Researcher: One tyrosine stands out on this target, midway along a helix with arginines toward one end and a leucine toward the other. The target is a bacterial phage terminase small subunit of the P27 family, possibly just one domain of it.

Its sequence is: MCRMNAAMKEQHFSRINDERARRVYDYLCASCELREGGLTDADQMLVYDYAYAEQVKQQLQDDIKARGIGREYTNGRQKYWQDNKSVPQLRAYCDQQRKTLAELRLTPTSRKAAALDLDDDFATY

The starting design, a 76-residue minibinder, is: SDFKDLSKFDQMDIYLPLALAVKAALEELKENKGDDEDSKEIRKILKKILKYLIRKANEDMDIIMDNGGDDDFSNQ

How do they fit together?

Modeller: All structures and outcomes here are computed rather than measured, with changes in binding reflecting how a model rates each predicted interface. That tyrosine is Tyr27, and the binder's Phe9, Leu16 and Met61 lie against it. Along the binder's first helix, Asp10 pairs with target Arg23, while Ala19, Leu20 and Lys23 gather around target Leu34. On its second helix, Lys51 pairs with target Asp119 and Asp62 with target Arg111. Each variant is compared with the parent, the best design so far.

Researcher: What does mutating the binder's aspartate 13 to glutamate do?

Modeller: It is predicted to stabilize the complex. Asp13, in the first helix, has no lasting contact, whereas Glu13 forms a salt bridge with target Arg23. The longer side chain may reach the arginine more easily, though the binder also shifts, and its Lys47 leaves target Phe122. This variant becomes the parent.

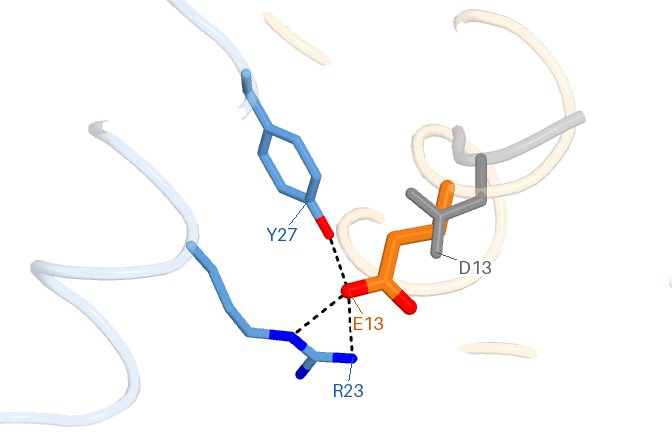
Aspartate 13 to glutamate near target Arg23 and Tyr27, with the old side chain gray, the new one orange and target residues blue. Each close-up shows one of several predicted models, with close polar atoms joined by dashes; a bond that most other predictions lack is treated as absent in the text.

Researcher: And lysine 44 to phenylalanine, in the second helix?

Modeller: It ties with the parent in silico. Lys44 only grazes target Tyr125, while the new ring rests against target Phe122, as does binder Lys47. However, binder Asn58 loses a backbone hydrogen bond with target Arg111. The changes may cancel, and the parent stays.

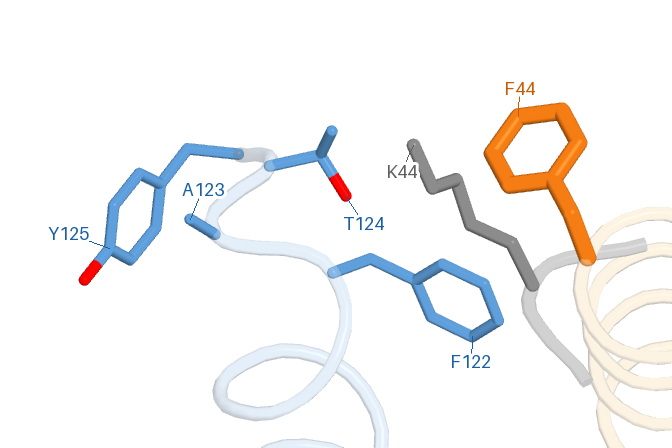
Lysine 44 to phenylalanine, with target Phe122, Ala123, Thr124 and Tyr125.

Researcher: What about methionine 61 to leucine together with aspartate 62 to tyrosine?

Modeller: The pair underperforms in silico. Leu61 keeps the second helix against target Tyr27 and adds target Leu106, but Tyr62 gives up the salt bridge to target Arg111 and finds no partner. The binder moves as well. The lost charge pairing is a plausible cause, though the mutations cannot be separated, and both are dropped.

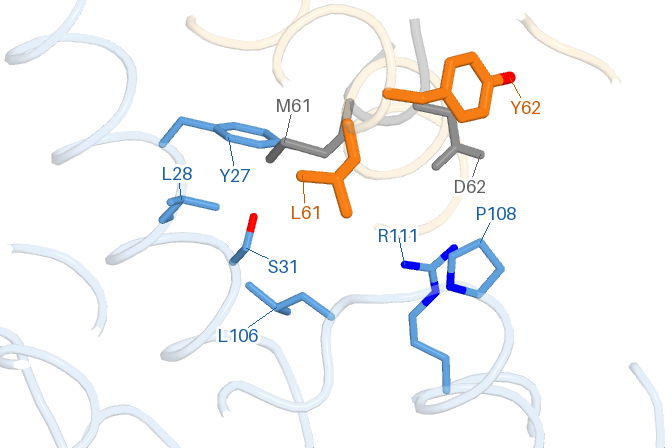
Methionine 61 to leucine and aspartate 62 to tyrosine, with target Tyr27, Leu106, Arg111 and their neighbours.

Researcher: In the same helix, how do aspartate 60 to leucine and aspartate 66 to glutamate fare?

Modeller: Together they outperform the parent in silico, and both are carried forward. Neither position holds a steady target contact before or after, although nearby binder Ile64 now meets target Tyr27. Leucine and glutamate both suit a helix better than aspartate, so the benefit may be indirect.

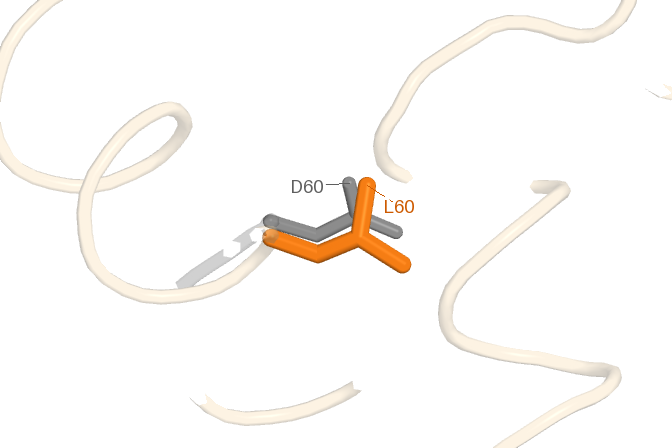
Aspartate 60 to leucine, with no target residue near enough to draw.

Researcher: What happens with aspartate 2 to serine?

Modeller: Predicted stability is unchanged. The position lies in the binder's opening loop, where neither side chain engages the target, so the parent keeps its aspartate.

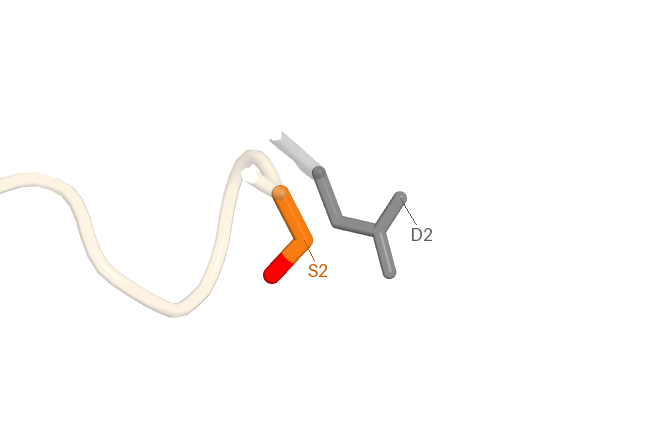
Aspartate 2 to serine, with no target residue close enough to show.

Researcher: And serine 74 to glutamine, at the other end?

Modeller: That variant runs level with the parent in silico and is set aside. Glutamine is longer, but like serine it finds no lasting target partner from this loop.

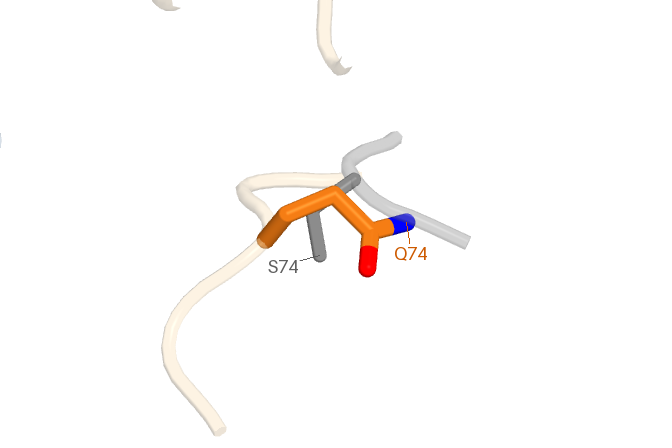
Serine 74 to glutamine, with the old binder overlaid on the new pose and no target residue within drawing range.

Researcher: How does arginine 43 to methionine compare?

Modeller: It neither stabilizes nor destabilizes the predicted complex. Arg43, in the second helix, brushes target Tyr125, and methionine settles more fully against that ring, as suits a flexible, nonpolar side chain. Meanwhile the binder shifts and its Gly68 loses a backbone hydrogen bond to target Arg20. The parent remains.

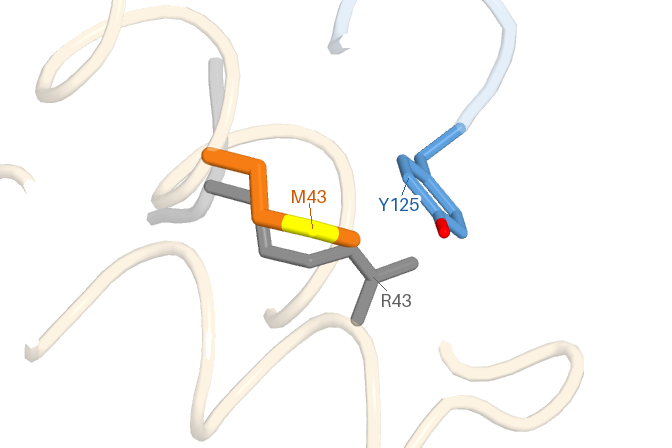
Arginine 43 to methionine beside target Tyr125.

Researcher: Back in the first helix, what of leucine 20 to glutamine with lysine 23 to arginine?

Modeller: They underperform by a wide margin in silico. In the parent, Leu20 lies against target Glu33 and Leu34, while Lys23 leans on Leu34 and hydrogen-bonds to the backbone of Glu33. The variant cannot be placed reliably, so its contacts are unknown. A polar glutamine may cover the target's leucine poorly, but the arginine could also contribute. Neither is kept.

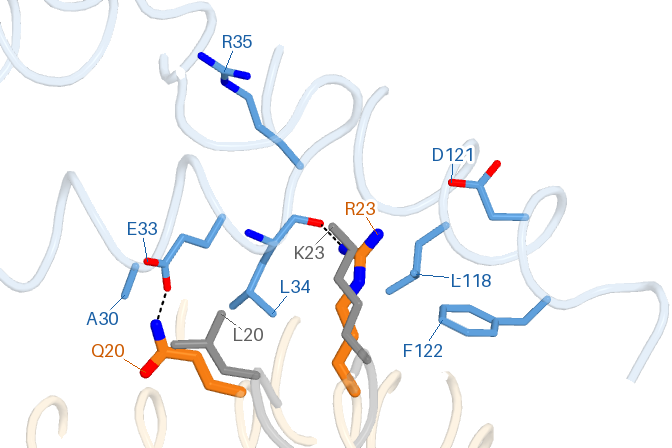
Leucine 20 to glutamine and lysine 23 to arginine, with target residues including Ala30, Glu33 and Leu34.

Researcher: Suppose phenylalanine 9 to serine comes with glutamate 13 to serine?

Modeller: The variant matches the parent in silico, without replacing it. Phe9's ring lies against target Arg20, Arg23 and Tyr27, whereas Ser9 hydrogen-bonds to Arg23 and Tyr27. Ser13 retains Glu13's hydrogen bond to Tyr27 but loses the salt bridge to Arg23. The new polar contacts may compensate, suggesting that this patch accepts more than one kind of chemistry.

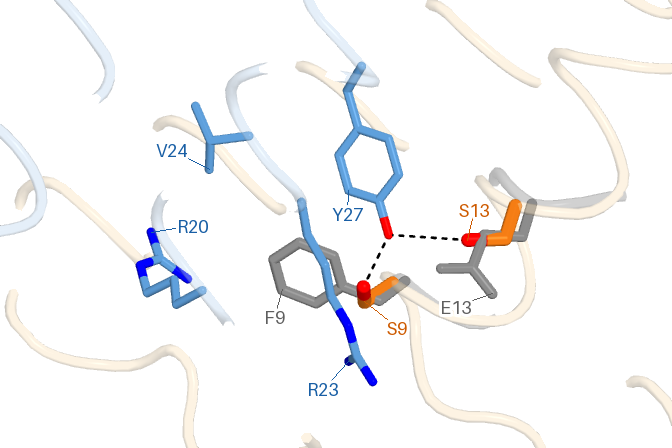
Phenylalanine 9 to serine and glutamate 13 to serine, with target Arg20, Arg23, Val24 and Tyr27.

Researcher: What does isoleucine 54 to glutamate do in the binder's second helix?

Modeller: It is predicted to destabilize the complex severely, and is discarded. Ile54 makes only light contact with target Leu34 and Leu118, yet with glutamate no trustworthy arrangement emerges. A charge between those leucines is probably costly, and it might also disturb the binder's own fold.

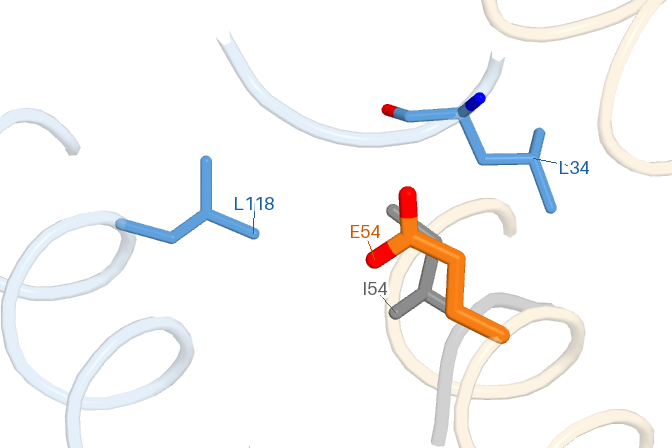
Isoleucine 54 to glutamate, with target Leu34 and Leu118.

Researcher: And alanine 19 to methionine with arginine 43 to serine?

Modeller: This pair falls far below the parent in silico and goes no further. Ala19 sits against target Leu34 and Arg43 skims target Tyr125, but the variant's placement is too uncertain to read. Since position 43 tolerates methionine, crowding at position 19 seems the likelier explanation, although serine is untested alone.

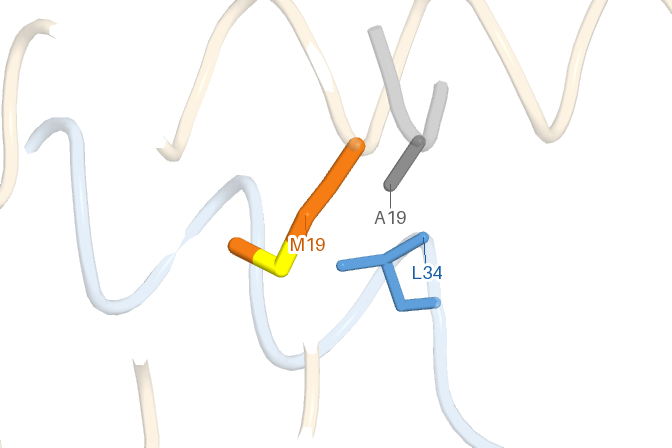
Alanine 19 to methionine beside target Leu34.

Researcher: What about methionine 61 to alanine by itself?

Modeller: There is no appreciable change in predicted stability, so methionine stays. Met61 touches target Tyr27 and Arg111, and alanine retains only Tyr27. Binder Met65 moves against that tyrosine as Phe9 and Ile64 leave it. The long side chain appears dispensable here, perhaps because a neighbour fills in.

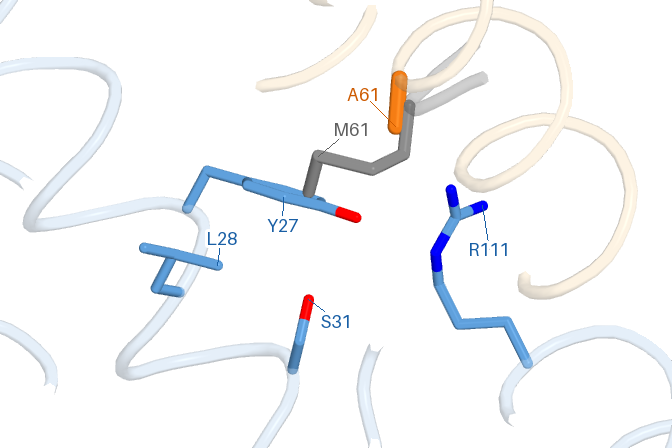
Methionine 61 to alanine, with target Tyr27, Leu28, Ser31 and Arg111.

Researcher: How does lysine 51 to glutamate turn out?

Modeller: The model predicts that it destabilizes the complex. From the second helix, Lys51 lies along target Leu118 and Phe122 and forms a salt bridge with Asp119. Glutamate still touches Phe122 but puts a negative charge near Asp119. Trading attraction for repulsion probably explains the decline, and lysine is retained.

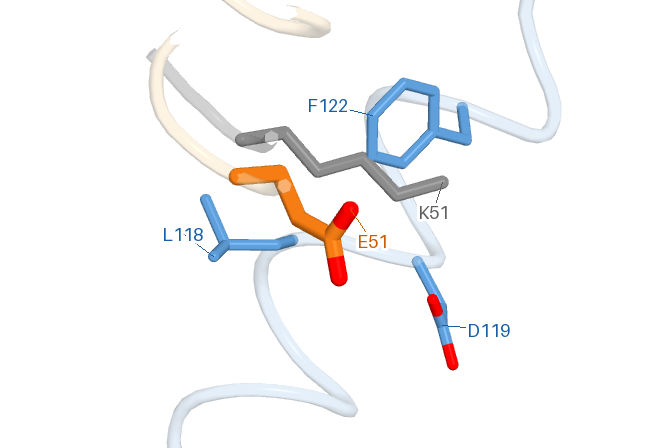
Lysine 51 to glutamate, with target Leu118, Asp119 and Phe122.

Researcher: And leucine 20 to glycine, with no other mutation?

Modeller: It underperforms drastically in silico, leaving no dependable model of the complex. Glycine removes the side chain that covers target Glu33 and Leu34, and it also tends to loosen helices. Along with the glutamine-containing variant, this suggests that the position needs nonpolar bulk. Leucine stays.

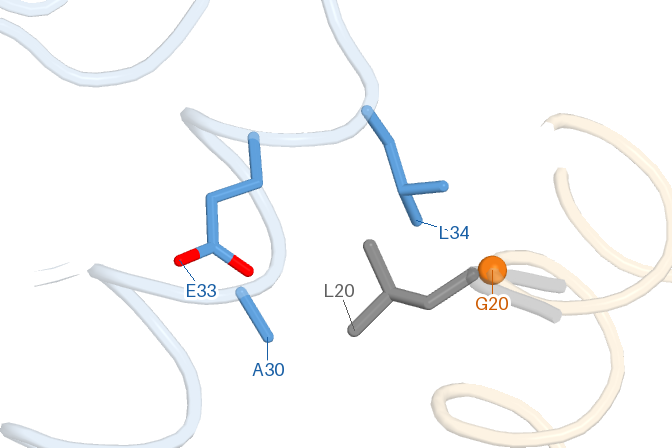
Leucine 20 to glycine, with target Ala30, Glu33 and Leu34.

Researcher: What comes of methionine 12 to isoleucine with lysine 33 to glycine?

Modeller: They are predicted to stabilize the complex greatly, making this the new parent. Met12, in the first helix, rests on target Tyr27, which Ile12 only grazes. Binder position 33, in the loop between the helices, has no steady target contact either way. The binder repositions: Ile54 closes against target Leu34, and Asn58 hydrogen-bonds to Tyr27, giving up its backbone bond with target Arg111. Phe9 leaves the tyrosine. The gain may come from this new seating, but neither mutation can be credited alone.

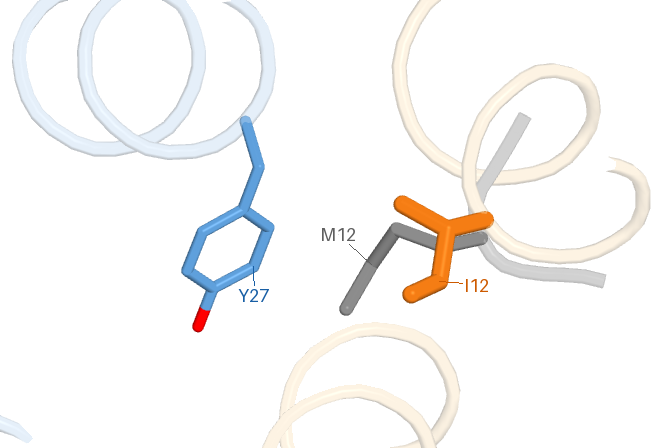
Methionine 12 to isoleucine beside target Tyr27.

Researcher: What does alanine 57 to aspartate do to that parent?

Modeller: A large destabilization is predicted, so alanine stays. Ala57, in the second helix, sits just within reach of target Tyr27. Aspartate approaches Tyr27, Ser31 and Leu34 without gaining a bonding partner. The binder shifts, separating its Ile54 from target Leu34, Asn58 from Tyr27 and Met65 from Val24. The space probably suits a small, uncharged residue.

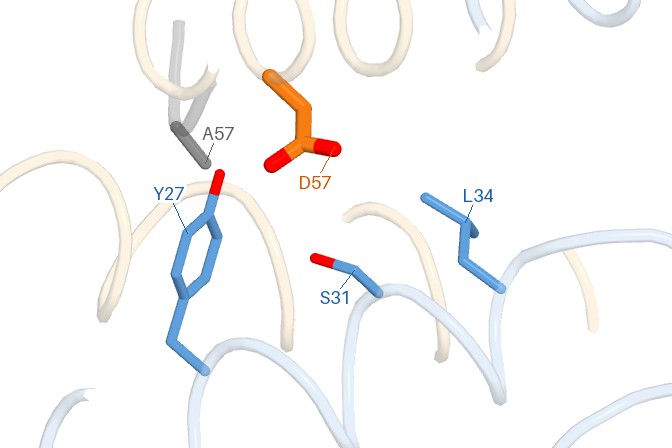
Alanine 57 to aspartate, with target Tyr27, Ser31 and Leu34.

Researcher: And glutamate 13 to aspartate with methionine 61 to glutamine?

Modeller: The combination underperforms heavily in silico and is dropped. Asp13 keeps the salt bridge to target Arg23, so reach alone cannot explain this. Met61 lies against target Val24 and Tyr27, whereas Gln61 leaves the valine, keeps the tyrosine, touches Arg111 and hydrogen-bonds to Ser31. The binder moves, and its Ile54, Asn58 and Met65 lose the same contacts as in the previous variant. That displacement may outweigh the new bond, with either mutation possibly responsible.

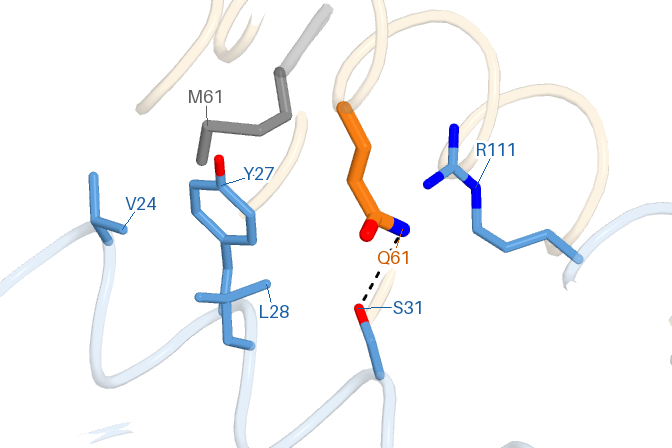
Methionine 61 to glutamine, with target Val24, Tyr27, Leu28, Ser31 and Arg111.

Researcher: How about phenylalanine 9 to tryptophan with isoleucine 64 to glutamate?

Modeller: They are predicted to destabilize the complex markedly. Trp9 keeps Phe9's contacts with target Arg23 and Val24 but loses Arg20. Position 64, in the second helix, only skims Arg20 either way, and glutamate forms no salt bridge there. Binder Met65 also leaves Val24. A larger ring or a new charge might disturb the fit, but these modest changes do not fully explain so large a fall. The parent stands.

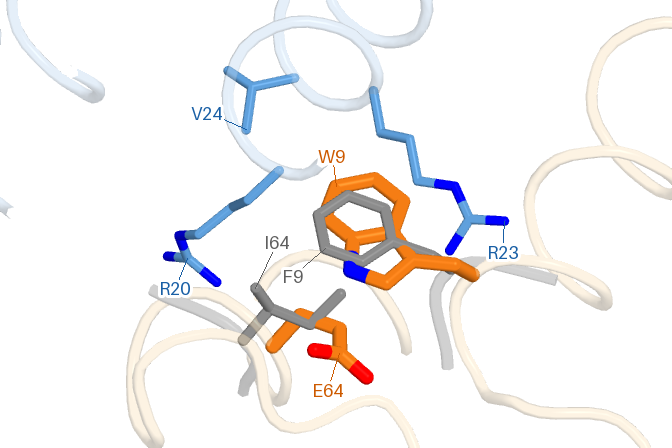
Phenylalanine 9 to tryptophan and isoleucine 64 to glutamate, with target Arg20, Arg23 and Val24.

Researcher: Which design is best overall?

Modeller: The one carrying Ile12, Glu13, Gly33, Leu60 and Glu66. It far outperforms the starting design in silico, and its interface is predicted with confidence.

Its sequence is: SDFKDLSKFDQIEIYLPLALAVKAALEELKENGGDDEDSKEIRKILKKILKYLIRKANELMDIIMENGGDDDFSNQ

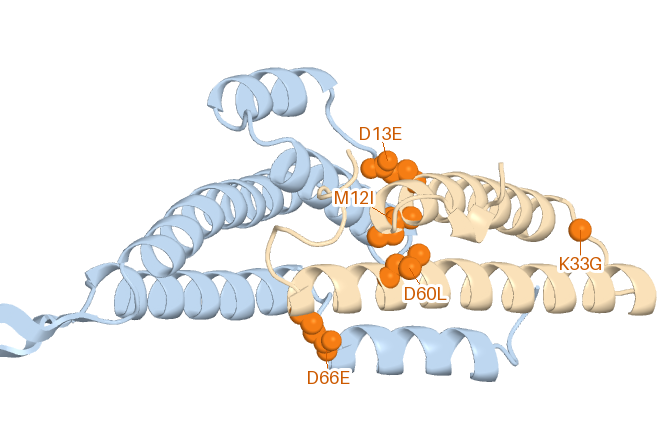
The final complex, with the target pale blue, the binder pale orange and side chains that differ from the start as orange spheres.

Researcher: So what does this target want from a binder?

Modeller: The predictions favor a close, nonpolar fit around target Leu34, supplied by binder Ala19, Leu20 and Ile54, with Lys23 bonding to the backbone of target Glu33. Around target Tyr27 and Val24, they favor nonpolar cover from Leu16, Met61 and Met65, a small residue at 57, and a hydrogen bond from Asn58 to the tyrosine.

The favored design also answers the target's charges: Asp10 and Glu13 pair with target Arg23, Asp62 with Arg111, and Asp70 with Lys65. Phe9 lies against target Arg20, Arg23 and Val24, though serines at 9 and 13 serve about as well in an earlier parent. At 51, near target Leu118 and Asp119, lysine is preferred.

The clearest things to avoid, by these predictions, are acidic residues at binder positions 51, 54 and 57, and stripping the side chain from position 20. Extra bulk at 19, polar residues at 20 or 61, losing the acid at 62, and tryptophan at 9 with glutamate at 64 are also suspect, but that evidence comes only from paired mutations.